Researcher: The target is the PAN domain of the Arabidopsis thaliana G-type lectin S-receptor-like serine/threonine-protein kinase At5g24080.

Target sequence: CESNINRNGSFKISTVQETNYYFSERSVIENISDISNVRKCGEMCLSDCKCVASVYGLDDEKPYCWILKSLNFGGFRDPGSTLFVKTR

Starting minibinder: GPGTRYLSAHEQRQALRAVADARAGGSTDPRFQEILALLAEAAERGVMDREERRRLRSLKRKYPDLVRELRRRSREEGSLEAASVLFMIDLFLN

Modeller: Every structure here is a computed model of target and binder, and every binding outcome is a prediction, not a measurement.

Researcher: What's the verdict on the binder mutations Q14L/L86Y/D90K?

Modeller: Unfavourable, with much weaker predicted binding. Originally, Q14 in helix 1 grazes the target, while in helix 5, L86 and D90 rest against target F73 and D90 hydrogen-bonds to target S24. Lysine reverses that aspartate's charge, but the variant has no reliable pose to reveal a cause. The starting design remains our reference for comparison.

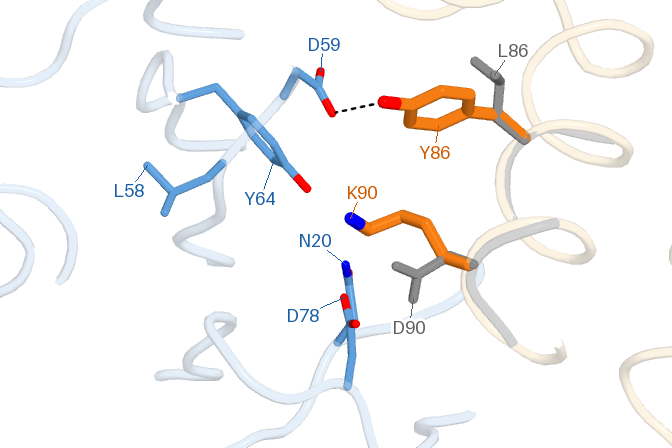
D90K and L86Y, old binder overlaid on the new pose, with old side chains gray, new ones orange and target N20, L58, D59, Y64 and D78 blue. The close-ups each come from a single predicted structure, whose polar contacts are dashed; some don't hold up in repeat predictions, and the text doesn't count them.

Researcher: In which direction does D21R/L66F/A83Q push binding?

Modeller: Sharply downward, in the prediction. In helix 1, R21 keeps the aspartate's hydrogen bond to target Y22 and adds contact with target F76. In helix 5, A83 sits against target F73, whereas Q83 only skims the surface. Position 66, in helix 4, has no lasting contact either way. The pose shifts, and no single mutation can be blamed.

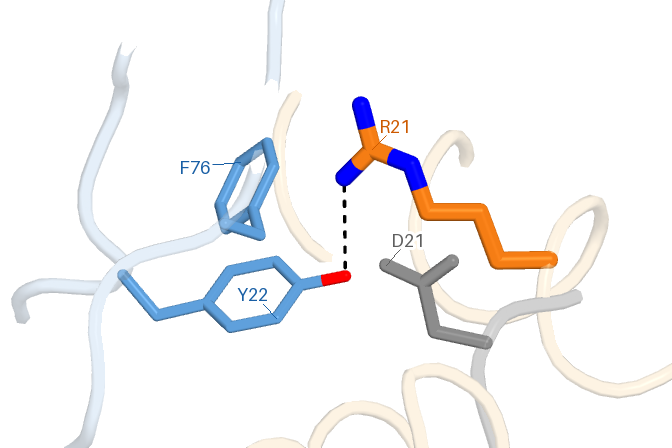
D21R beside target Y22 and F76.

Researcher: Does L86V/F87Y/N94Y cost us anything in binding?

Modeller: Yes, predicted binding falls. V86 still touches target F73, and Y87 adds target F23 to its contacts with Y22 and F73. At the binder's tail, Y94 leans on target R26 where asparagine made a hydrogen bond. Losing that bond may matter, as may binder L80 and S84 leaving target Y22.

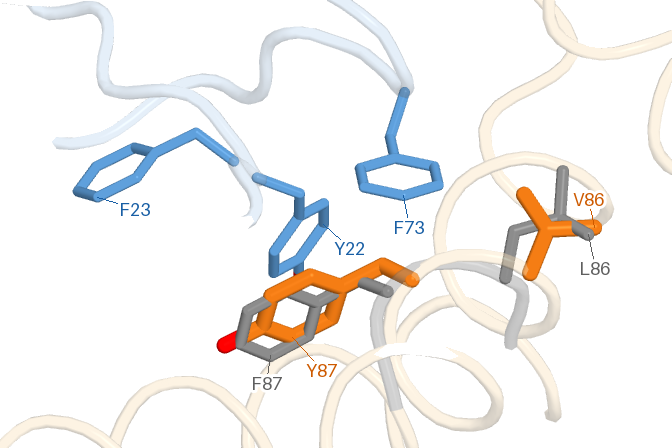
F87Y and L86V with target Y22, F23 and F73.

Researcher: Describe the predicted binding consequence of Q14L/D90S/N94D.

Modeller: Negligible. L14 settles against target Y22, F23 and F76, a nonpolar side chain among aromatic rings, where glutamine made only glancing contact. D94 turns the hydrogen bond with target R26 into a salt bridge, but S90 loses the bond to target S24. Gains and losses may cancel, and the reference stays.

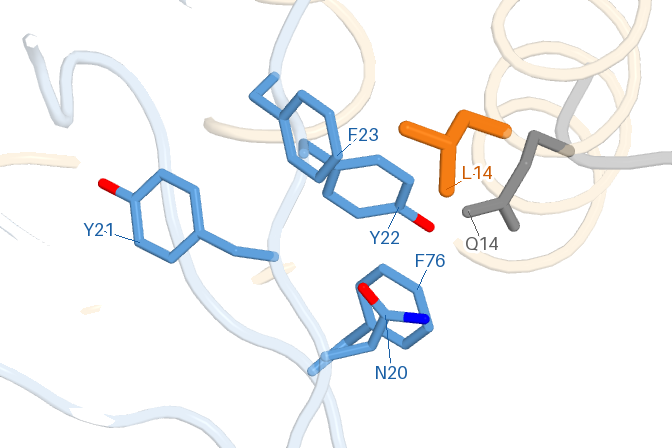
Q14L among target N20, Y21, Y22, F23 and F76.

Researcher: How is the thermodynamic favourability of binding affected by H10K/R17W/N94D?

Modeller: It is predicted to drop steeply. In the reference's helix 1, H10 touches target D59 and Y64, while R17 lies against target Y22 and F76 and pairs with target D78. Tryptophan cannot make that salt bridge, a possible cause, though the variant cannot be placed with confidence.

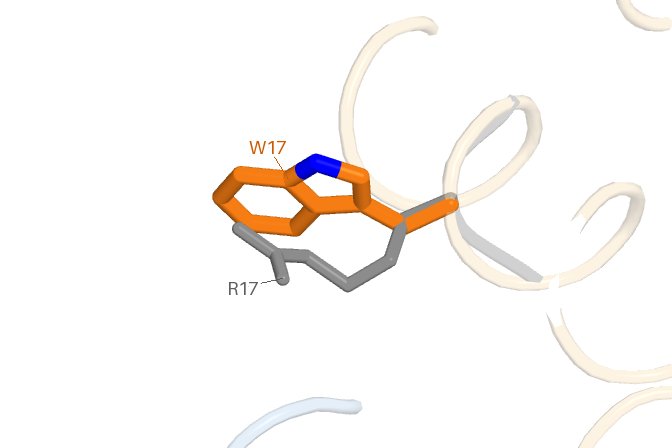
R17W, old binder overlaid on the new pose, with no target residue near enough to draw.

Researcher: What does S74Y do to affinity for the target?

Modeller: Reduces it, according to the model. Like serine, this helix 4 tyrosine hydrogen-bonds to the backbone of target F73, and it adds packing against target F73 and G74. Elsewhere, binder H10 leaves target D59 and Y64, and binder R5 approaches the similarly positive target R26. That rearrangement may outweigh the added packing.

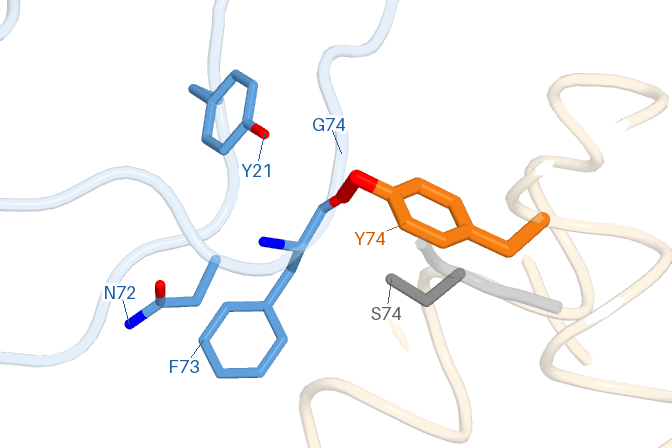
S74Y with target Y21, N72, F73 and G74.

Researcher: What's the verdict on A18Y?

Modeller: Strongly unfavourable for predicted binding. A18, in helix 1, sits against target Y22 and hydrogen-bonds to it through the binder backbone. No dependable pose emerges with tyrosine. Since this mutation comes alone, a reasonable inference is that the spot has no room for a large ring.

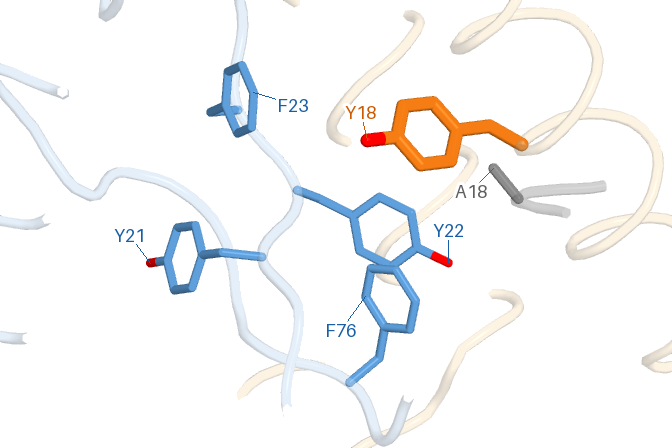
A18Y with target Y21, Y22, F23 and F76.

Researcher: In which direction does A83Q alone push binding?

Modeller: Upward, in the prediction, making this the new reference. Glutamine keeps alanine's contact with target F73, and its amide reaches that residue's backbone to form a hydrogen bond. Helix 1 also resettles: H10 trades target D59 and Y64 for a bond to the backbone of target F23, and binder S8 bonds to target E25. The earlier loss with D21R/L66F/A83Q therefore probably involves the other mutations or the combination.

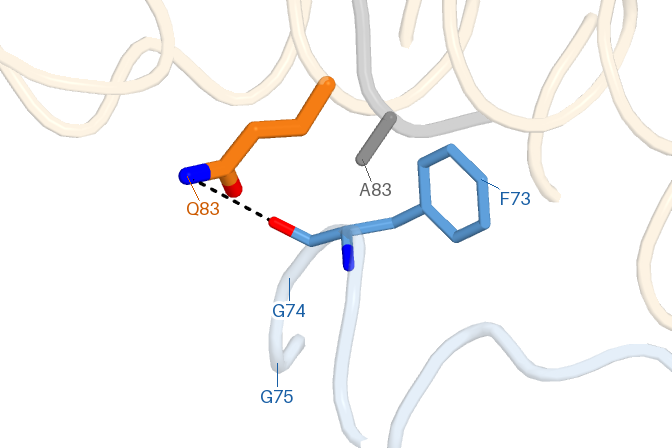
A83Q beside target F73, G74 and G75.

Researcher: Does H10T/R17I/S84L cost us anything?

Modeller: Yes, a great deal of predicted binding. In the reference, binder H10 and R17 bond to the target backbone at F23 and R77, respectively, and S84 brushes target Y22. Shorter, branched side chains at 10 and 17 may not reach those partners, but the new pose is too uncertain to tell.

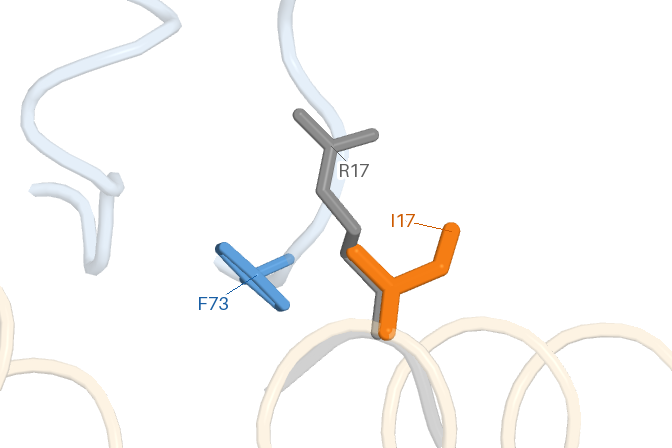
R17I with target F73, old binder overlaid on the new pose.

Researcher: What is the predicted consequence of E11D/Q14M/S74A?

Modeller: Improvement. All three mutations enter the reference. Q14 bonds to the backbone of target Y21 and F23, whereas flexible, nonpolar M14 nestles among target Y21, Y22, F23 and F76. D11 keeps glutamate's bond to the backbone of target E25, and A74 gives up a faint touch on target F73. Methionine's fit is a plausible cause, though it isn't isolated.

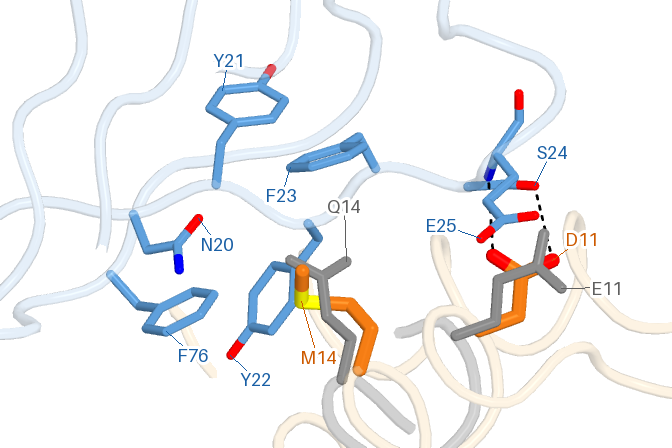
Q14M and E11D with target N20 through E25 and F76.

Researcher: How does D11E/M14L/Q83S affect the favourability of binding?

Modeller: The computed favourability goes down. The longer E11 loses the backbone bond and puts its negative charge near target E25. L14 retains target Y22 and F76 but misses Y21 and F23. S83 hardly reaches target F73 and G74, which glutamine lies against. Any of these could contribute.

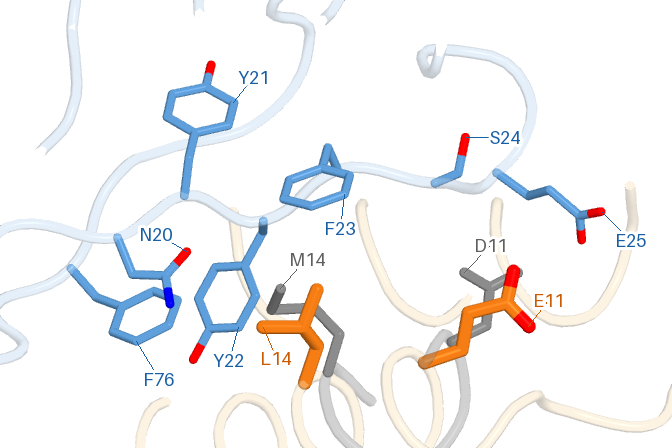
M14L and D11E with target N20 through E25 and F76.

Researcher: What does D11E/M14Q/Q83A do to affinity?

Modeller: It greatly reduces predicted affinity. E11 again approaches the like-charged target E25, polar Q14 only skirts the aromatic patch that methionine fills, and A83 keeps target F73 but loses Y22 and G74. Binder H10 also leaves target F23 for D59. Together, these suggest a less well seated helix 1.

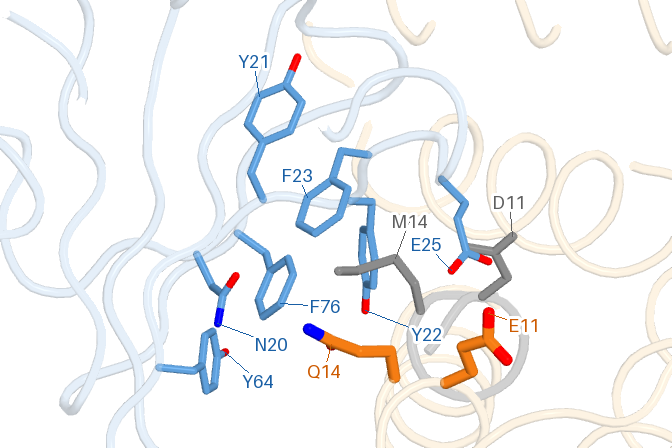
M14Q and D11E with target residues including Y22, F23, E25 and F76.

Researcher: What's the verdict on D90V?

Modeller: Unfavourable, with weaker binding expected. Both side chains touch target F73, so the local contacts don't explain it. Binder Q83 does lose contact with target Y22 and G74, which suggests an indirect effect along helix 5.

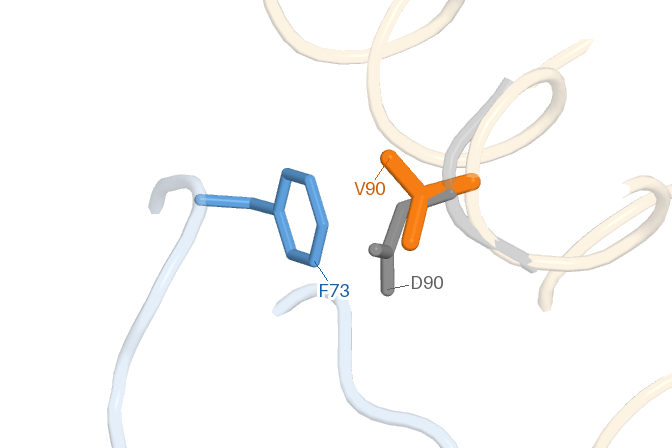
D90V beside target F73.

Researcher: In which direction does A37R/Q83A/M88Q push binding?

Modeller: Slightly upward in the model, and this becomes the reference. Positions 37, in helix 2, and 88, in helix 5, make no persistent target contact before or after. A83 keeps target Y22 while giving up F73 and G74. The contacts don't account for the gain, but glutamine at 83 appears dispensable in this setting.

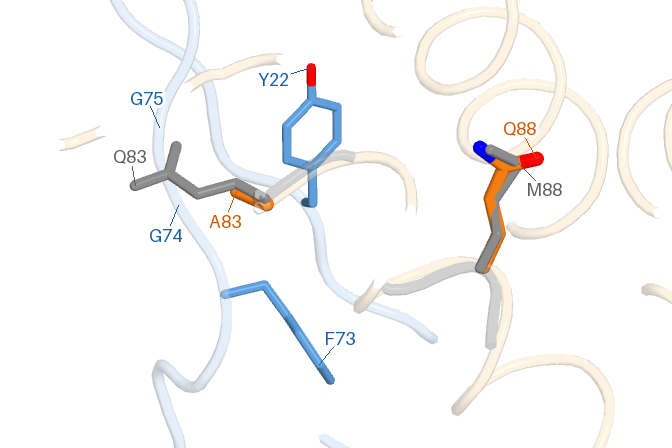
Q83A and M88Q with target Y22, F73, G74 and G75.

Researcher: Does H10F/A83R/D90Y cost us anything?

Modeller: Yes, predicted binding weakens. F10 keeps much of histidine's packing, but its ring cannot hydrogen-bond to the backbone of target F23. Y90 still touches target F73 but forfeits the salt bridge D90 now makes with target R26. Those polar losses may outweigh R83's added reach to target F73 and G74.

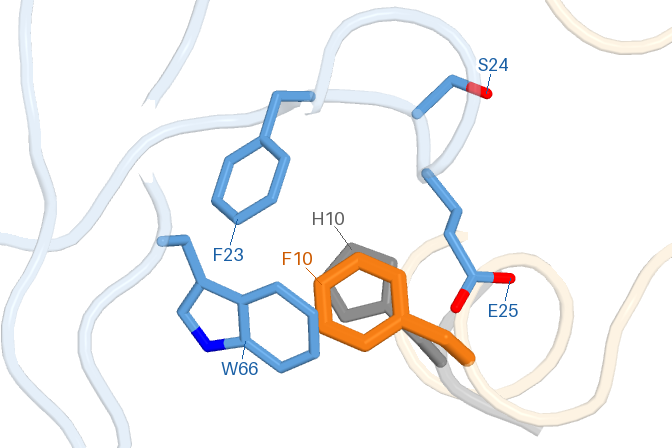
H10F with target F23, S24, E25 and W66.

Researcher: Briefly, what is the binding consequence of R17L/L80H/S84W?

Modeller: A steep predicted decline. In the reference, binder R17 bonds to the backbone of target R77, L80 covers target Y22 and F76, and S84 adjoins target Y22. Leucine cannot make arginine's bond, histidine is more polar than leucine, and tryptophan may crowd its site. Without a trustworthy pose, these remain possibilities.

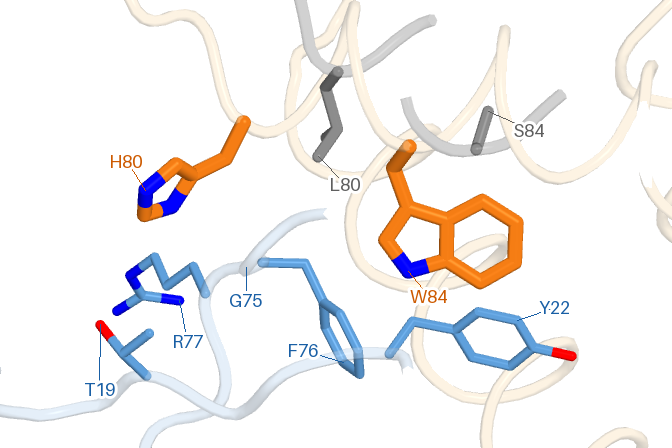
L80H and S84W with target T19, Y22, G75, F76 and R77.

Researcher: How does K62R affect the favourability of binding?

Modeller: It is essentially unaffected in the prediction, so the reference keeps lysine. This helix 3 swap preserves the charge, and neither side chain steadily engages the target. Elsewhere, binder S8 gains a bond to target E25 and binder N94 loses one to target R26.

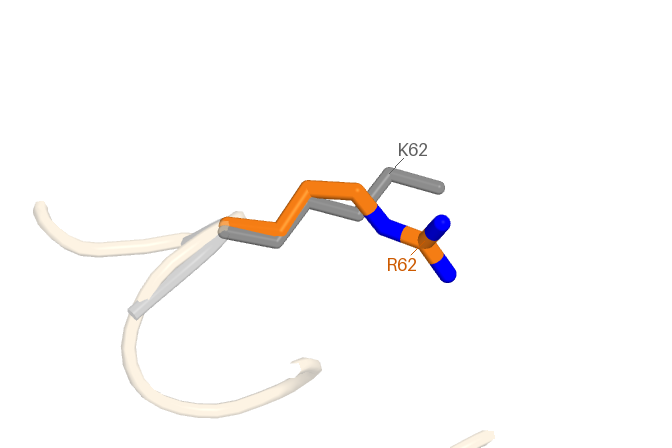
K62R, with no target residue near enough to draw.

Researcher: What does M14H/R17M/L86N do to affinity?

Modeller: It sharply reduces expected affinity. Polar side chains replace M14 in the target's aromatic patch and L86 against target F73, while methionine cannot reproduce R17's bond to target R77. The pose is unresolved, so the new contacts are unknown and the effects can't be separated.

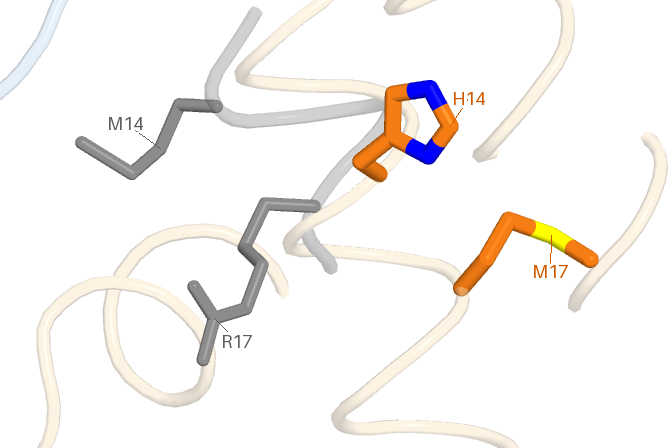
M14H and R17M, old binder overlaid on the new pose, with no target residue near enough to draw.

Researcher: What's the verdict on D11S/L80A/L86V?

Modeller: Neutral. Predicted binding is about the same, and the reference stays. S11 hydrogen-bonds to target E25, replacing aspartate's bond to that residue's backbone. A80 keeps target F76 but loses Y22, and V86 still meets target F73. Binder R17 gains a salt bridge with target D78, which may help offset the smaller side chains.

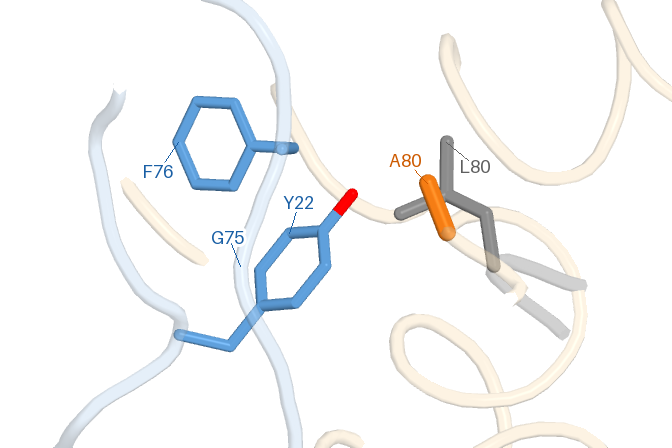
L80A with target Y22, G75 and F76.

Researcher: Which design comes out best overall?

Modeller: The one carrying E11D/Q14M/A37R/S74A/M88Q, with position 83 back at alanine. It is predicted to bind far better than the start, and its interface is modelled with confidence.

Final sequence: GPGTRYLSAHDQRMALRAVADARAGGSTDPRFQEILRLLAEAAERGVMDREERRRLRSLKRKYPDLVRELRRRAREEGSLEAASVLFQIDLFLN

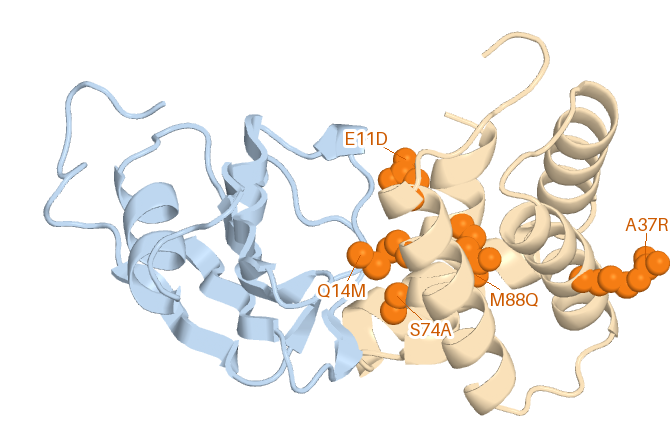
The whole final complex, target pale blue and binder pale orange, with side chains that differ from the start as orange spheres.

Researcher: What does this target want from a binder?

Modeller: The predictions favour helices 1 and 5 covering the target's aromatic Y22, F23, F73 and F76, with polar bonds around the edge.

On helix 1, they favour histidine at 10, which both packs and hydrogen-bonds, a short polar residue at 11, and flexible, nonpolar methionine at 14. Arginine at 17 reaches the target backbone, and every variant replacing it loses a reliable pose. These preferences are inferred from combined mutations, whereas alanine's advantage over tyrosine at 18 is seen on its own.

On helix 5, the favoured design has an aromatic F87 spanning target Y22, F23 and F73, small residues at 83 and 84 beside target Y22, and nonpolar ones at 80 and 86, where some trimming seems tolerated. Aspartate at 90 complements target R26.

The predictions argue against tyrosine at binder positions 18 or 74 and valine at 90 and, less directly, against removing R17 or placing glutamate at 11 near target E25.